User: The target is molybdenum cofactor cytidylyltransferase from Xanthomonadales: MPEPASARHGVIVLAAGRSRRLGQAKQLLTVDGETLVHRAVRLALQTGPADCVVVCGPEPGPVAASVADLACRCVTCADADAGLSASLRHGLRELDARCGGALVVLTDQPDLDAAHLQALRDTWREKPDCATASGYAGTLGVPALLPRSWFASLLEGTGDTGARELLRAGRDHVQVVLAPRLERDIDCPNDLE

The starting design is a 63-residue minibinder: SSAELFEAFMFRVRKGDEEADIRVFRPRTSPPAEEVRQLEIISKFFYGPDVEIIEYWRVPYLQ

Advisor: Every structure and outcome here comes from computational prediction, not from an assay.

User: Is the F25M/I41P design better, worse or the same as the start for binding the target?

Advisor: Far better in the prediction, so it becomes the incumbent, the design that further substitutions build on. On the binder's second strand, M25 keeps the phenylalanine's backbone hydrogen bonds to target V176 and L178 and its contacts with T123 and V177, but leaves Q175. Binder R23 now bonds to target Q175 and V176, and binder Y61 to target A119. In the binder's helix, P41 touches target G138 as isoleucine does. Removing the ring may let the strand settle, though neither substitution can be credited alone.

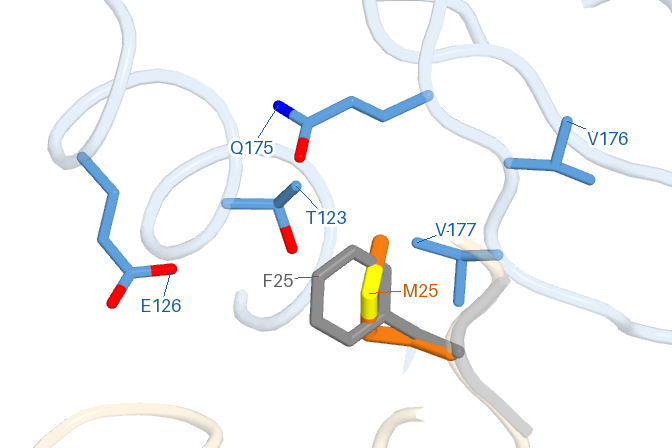
F25M near target T123, Q175 and V177, with the old side chain gray, the new one orange and target residues blue. Each close-up shows one of several predicted models, with close polar atoms joined by dashes; the text counts only contacts that most of the models share.

User: Evaluate the effect of Q38W on affinity.

Advisor: No discernible effect is predicted, and the incumbent stays. Glutamine and tryptophan both rest against target L178 from the helix, so the extra bulk finds no new partner.

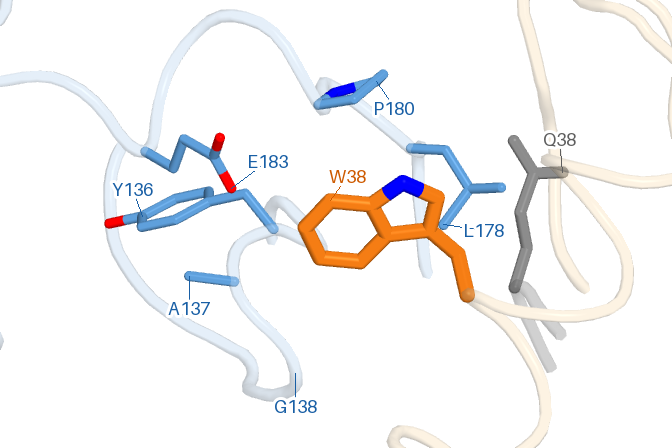
Q38W near target G138, L178 and P180.

User: Is F45W predicted to improve on the incumbent?

Advisor: Yes, it is an improvement and is carried forward. This helix position keeps its contacts with target T139, L140 and R168 and gives up L167. Nearby, binder I42 moves from target V176 toward G135, G138 and T139, so the benefit may lie in how the helix sits.

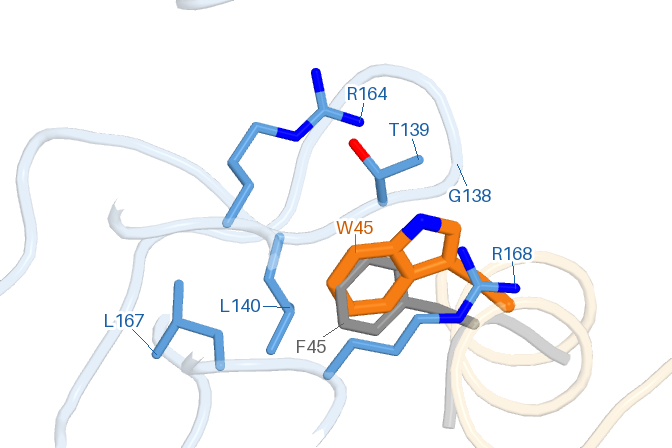
F45W among target T139, L140, L167 and R168.

User: Would you expect Y61E to loosen the binder's hold?

Advisor: Yes, the predicted hold loosens greatly. Y61, in the binder's tail, lies against target T123 and hydrogen-bonds to it and to the A119 backbone. Glutamate makes no lasting contact, and binder L62 loses target D122 and E126. That acidic patch probably repels the added negative charge.

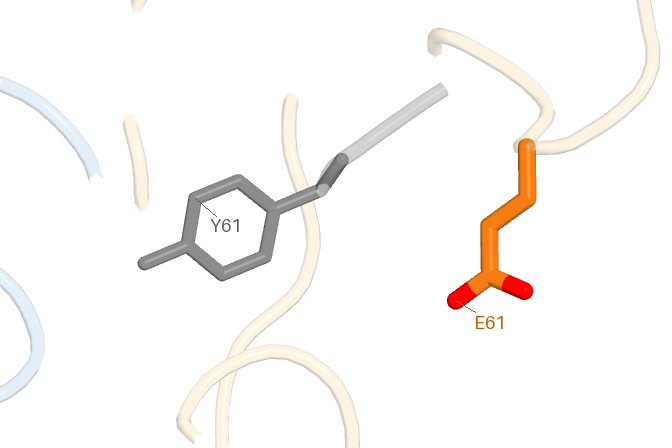
Y61E, with the old binder overlaid on the new pose and no target residue close enough to draw.

User: Is M25Y better, worse or the same as the incumbent?

Advisor: Far worse, as modelled. Tyrosine keeps methionine's contacts, but binder R23 loses its salt bridge to target E126 and its hydrogen bond to Q175. An aromatic ring here seems to disturb its strand neighbour.

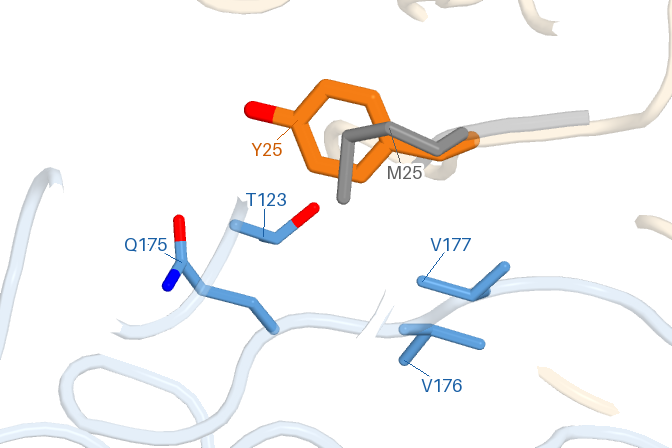
M25Y beside target T123, Q175 and V177.

User: How does I42H affect affinity?

Advisor: Predicted affinity falls sharply. From the helix, isoleucine fits against target G135, G138, T139 and L140, whereas histidine touches only L178. Binder P41 also loses target G138, suggesting that the polar ring displaces the helix.

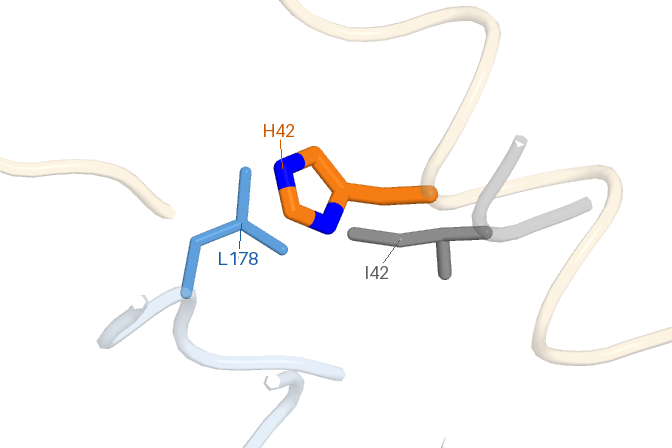
I42H near target L178, with the old binder overlaid on the new pose.

User: Does P41Y improve on the incumbent?

Advisor: No, it is a predicted step backward. Both residues touch target G138, but with tyrosine, binder I42 slips from target G135 and G138 back to V176. Compact proline may position the helix more favorably.

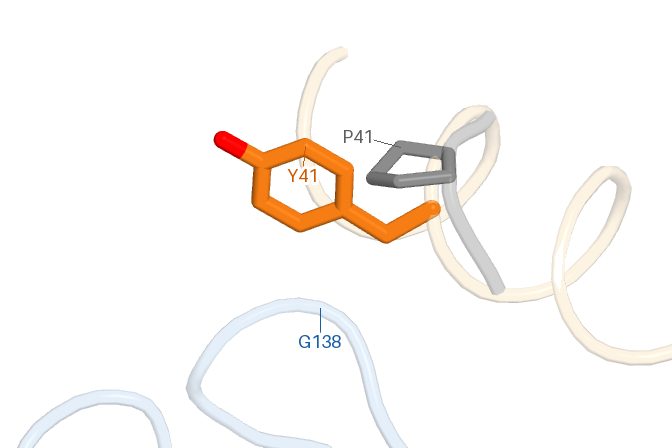
P41Y beside target G138.

User: Would S2Y loosen the hold?

Advisor: Yes, it is predicted to loosen greatly. S2, near the binder's N-terminus, touches target A119 and hydrogen-bonds to D122. Tyrosine may be too large there, but this design cannot be placed reliably on the target, so its contacts are unknown.

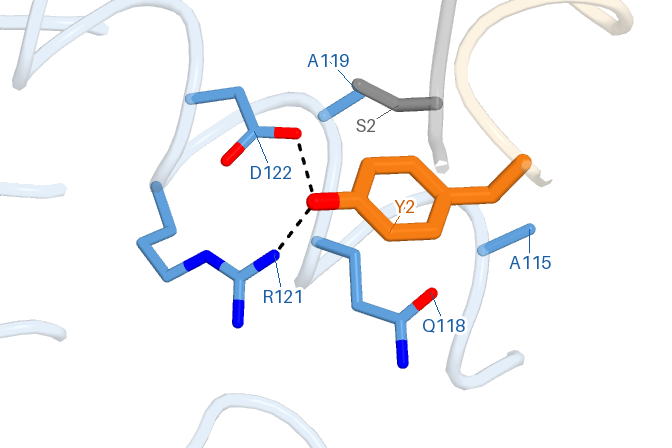
S2Y near target Q118, A119 and D122.

User: Is S30M better, worse or the same?

Advisor: Better by prediction, and it joins the incumbent. Serine in this binder loop has no stable partner, while methionine reaches target L178 and P180. Its long, flexible side chain probably helps by covering that nonpolar surface.

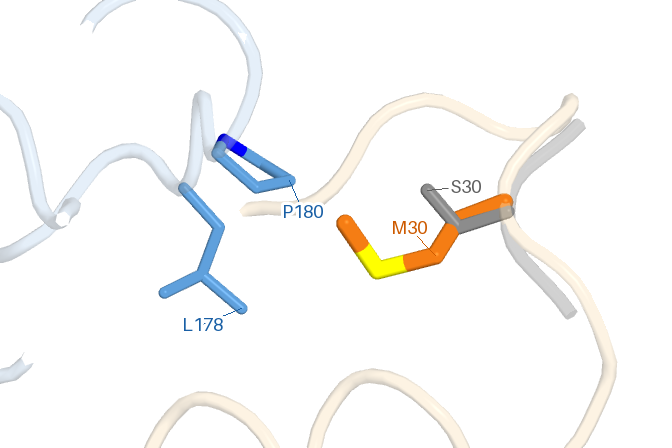
S30M beside target L178 and P180.

User: Evaluate the effect of R23S on affinity.

Advisor: Computed affinity is about unchanged, so R23 stays. Serine gives up the salt bridge to target E126 and the hydrogen bond to Q175 but keeps the backbone bond to V176. Strand pairing may matter more than those side-chain links, or new bonds from binder S2 to target Q118 and A119 may compensate.

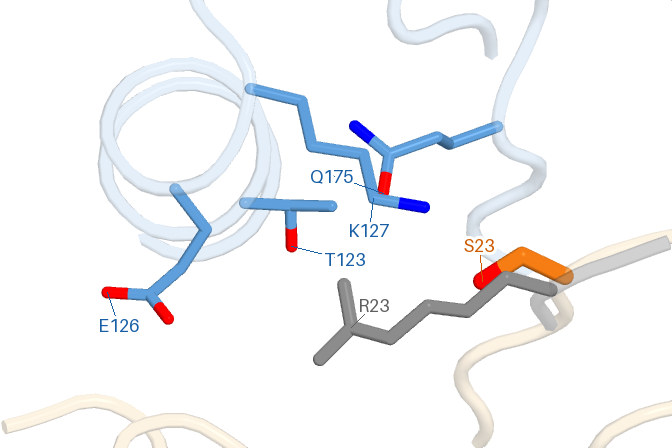
R23S near target E126, K127 and Q175.

User: Is V24Y/M25F an improvement?

Advisor: No, it is a large predicted step backward. Y24 touches target V176 and L178, as valine does. F25 regains target Q175, while binder R23 loses its bond there and lies near the like-charged target K127. This echoes M25Y, although V24Y may share the blame.

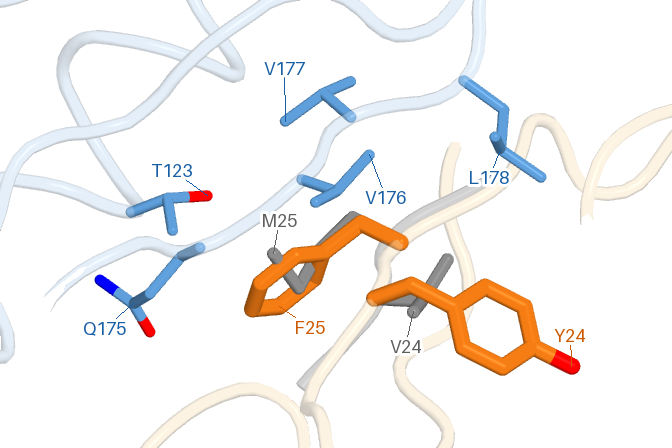
V24Y/M25F against target T123, Q175, V176 and L178.

User: Would you expect M25V to loosen the hold?

Advisor: No, the modelled hold is unchanged, and the incumbent stands. Valine no longer reaches target T123 but keeps V177 and both backbone bonds, which appears to be enough.

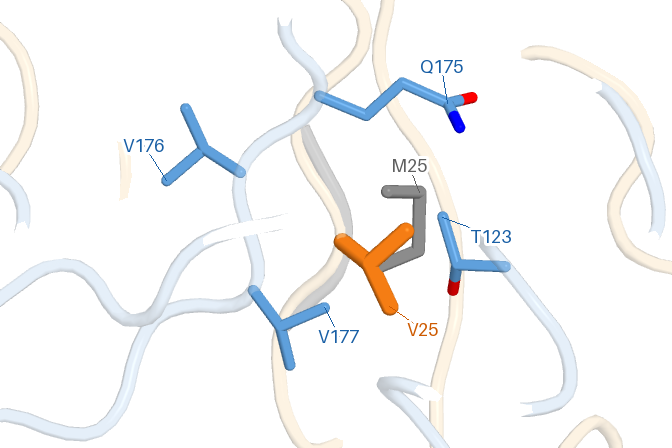
M25V near target T123, V176 and V177.

User: Is I42S/F46W better, worse or the same?

Advisor: Far worse in the prediction. Serine only grazes the target surface from G135 to L140 that isoleucine covers. Further along the helix, W46 keeps target L140, R168 and R171, loses V174 and bonds to the L167 backbone. Lost nonpolar packing at binder position 42 would agree with I42H, but the two substitutions are not separated.

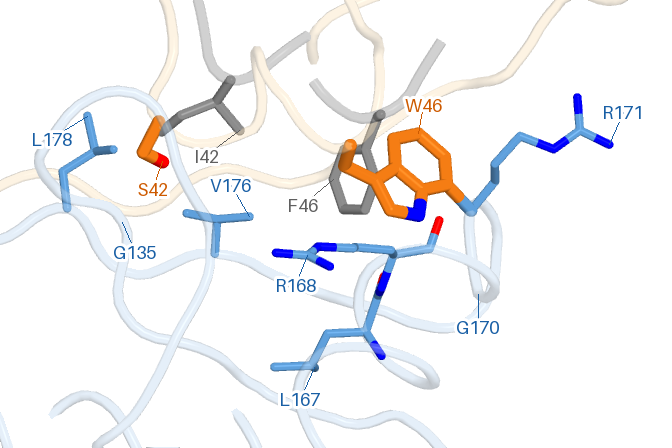
I42S/F46W near target G135, L167, R168 and R171.

User: What does W45D do to affinity?

Advisor: Nothing discernible is predicted, so W45 remains. Tryptophan lies against target T139, L140, R164 and R168. Aspartate instead hydrogen-bonds to T139 and forms salt bridges with both arginines, apparently making up in charge pairing what it loses in packing.

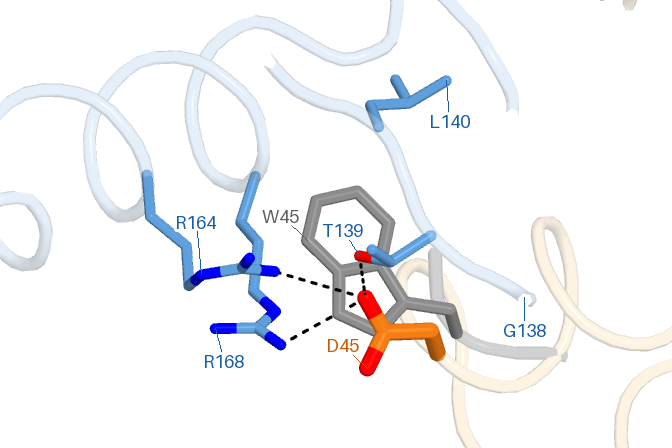
W45D among target T139, R164 and R168.

User: Does I22S/Q38H improve on the incumbent?

Advisor: No, the prediction is a large step backward. Binder position 22 loses its faint touch on target V176, and H38 keeps target P180 but loses L178. Binder I42 and F46 also lose target L140 and R168, respectively. These modest changes do not clearly explain so large a drop or show which substitution causes it.

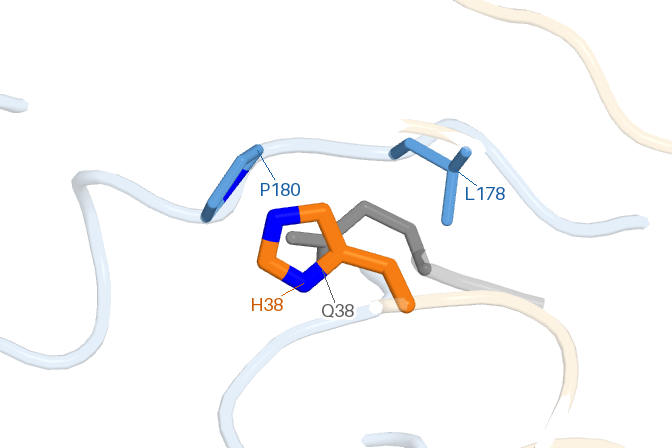
Q38H beside target L178 and P180.

User: Would R23Y/M25S loosen the hold?

Advisor: No, the expected hold is about the same, and the incumbent is kept. Y23 trades arginine's polar side-chain links for packing against target T123 and Q175, while S25 loses methionine's contacts with T123 and V177. The backbone bonds to target V176 and L178 survive, again suggesting that they anchor this strand.

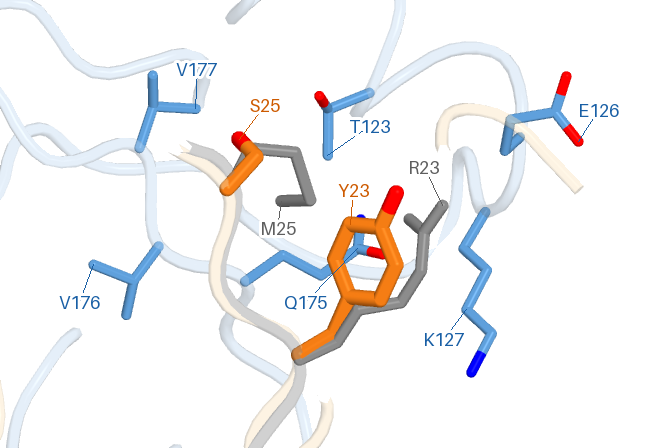
R23Y/M25S near target T123, E126, Q175 and V177.

User: Is M25I/L62G better, worse or the same?

Advisor: The same, as computed, so neither substitution is adopted. Isoleucine reproduces methionine's contacts. In the tail, glycine loses leucine's packing against target D122 and E126 but keeps the backbone bond to E126, so that side chain may be dispensable.

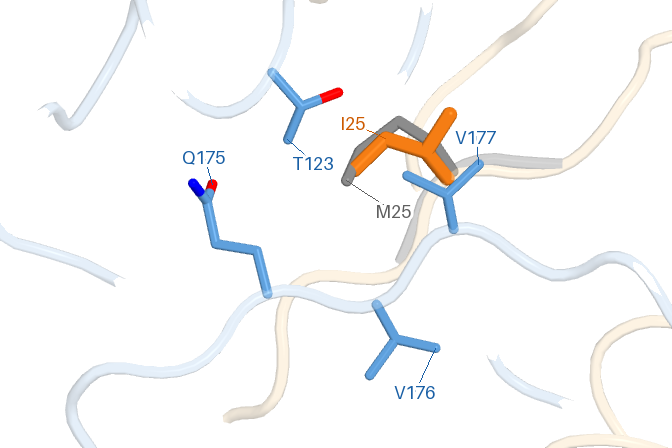
M25I near target T123, V176 and V177.

User: Evaluate the effect of S1W/W45M on affinity.

Advisor: Predicted affinity decreases. Binder S1 only brushes target D122, and W1 finds no steady partner. M45 keeps target T139 and has a backbone bond to R168, but loses tryptophan's packing against L140, R164 and R168. Binder S2 also loses target A119 and its backbone bond to D122, so either substitution could be responsible.

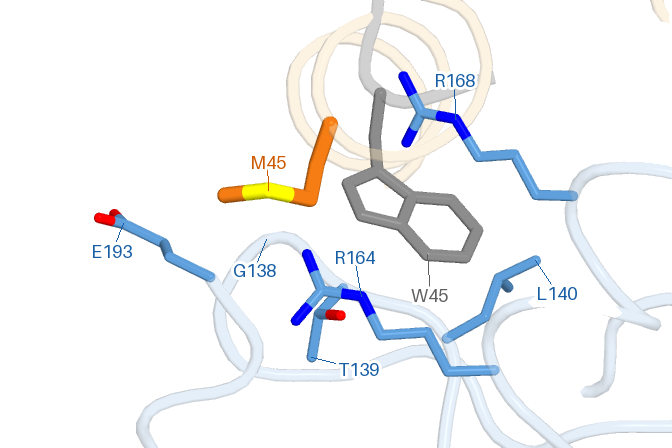
W45M among target T139, L140, R164 and R168.

User: Which design is best overall?

Advisor: The incumbent, F25M/S30M/I41P/F45W, is predicted to bind far better than the start and has a confidently modelled interface: SSAELFEAFMFRVRKGDEEADIRVMRPRTMPPAEEVRQLEPISKWFYGPDVEIIEYWRVPYLQ

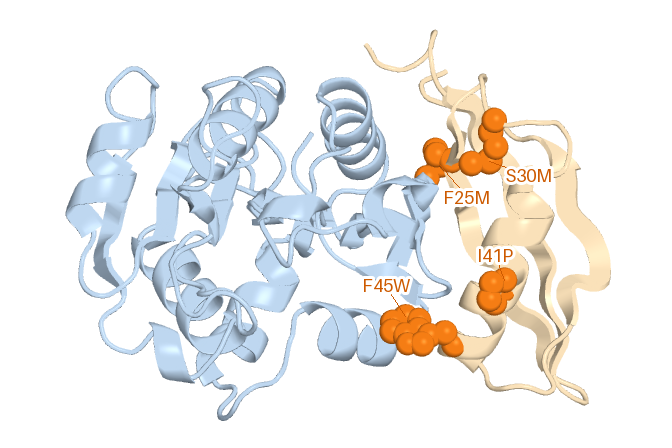
The whole complex, with the target pale blue, the binder pale orange and the F25M/S30M/I41P/F45W side chains as orange spheres.

User: What does this target want from a binder?

Advisor: The predictions favor a strand whose backbone pairs with target V176 and L178 through binder positions 23 and 25. Position 23 tolerates varied side chains. Position 25 accepts methionine or valine, and isoleucine or serine in paired substitutions, while designs with an aromatic ring there fare much worse.

On the binder's helix, they favor proline over tyrosine at 41, and isoleucine at 42 against target G135 and G138 through L140. Binder position 45 can meet target R164 and R168 with either a broad tryptophan ring or an aspartate's charge. In the loop before the helix, methionine at 30 adds nonpolar cover for target L178 and P180.

At the binder's ends, they favor a small serine at 2 beside target D122 and a hydrogen-bonding tyrosine at 61 beside target T123. They argue against a bulky ring at 2, polar replacements at 42 and a negative charge at 61.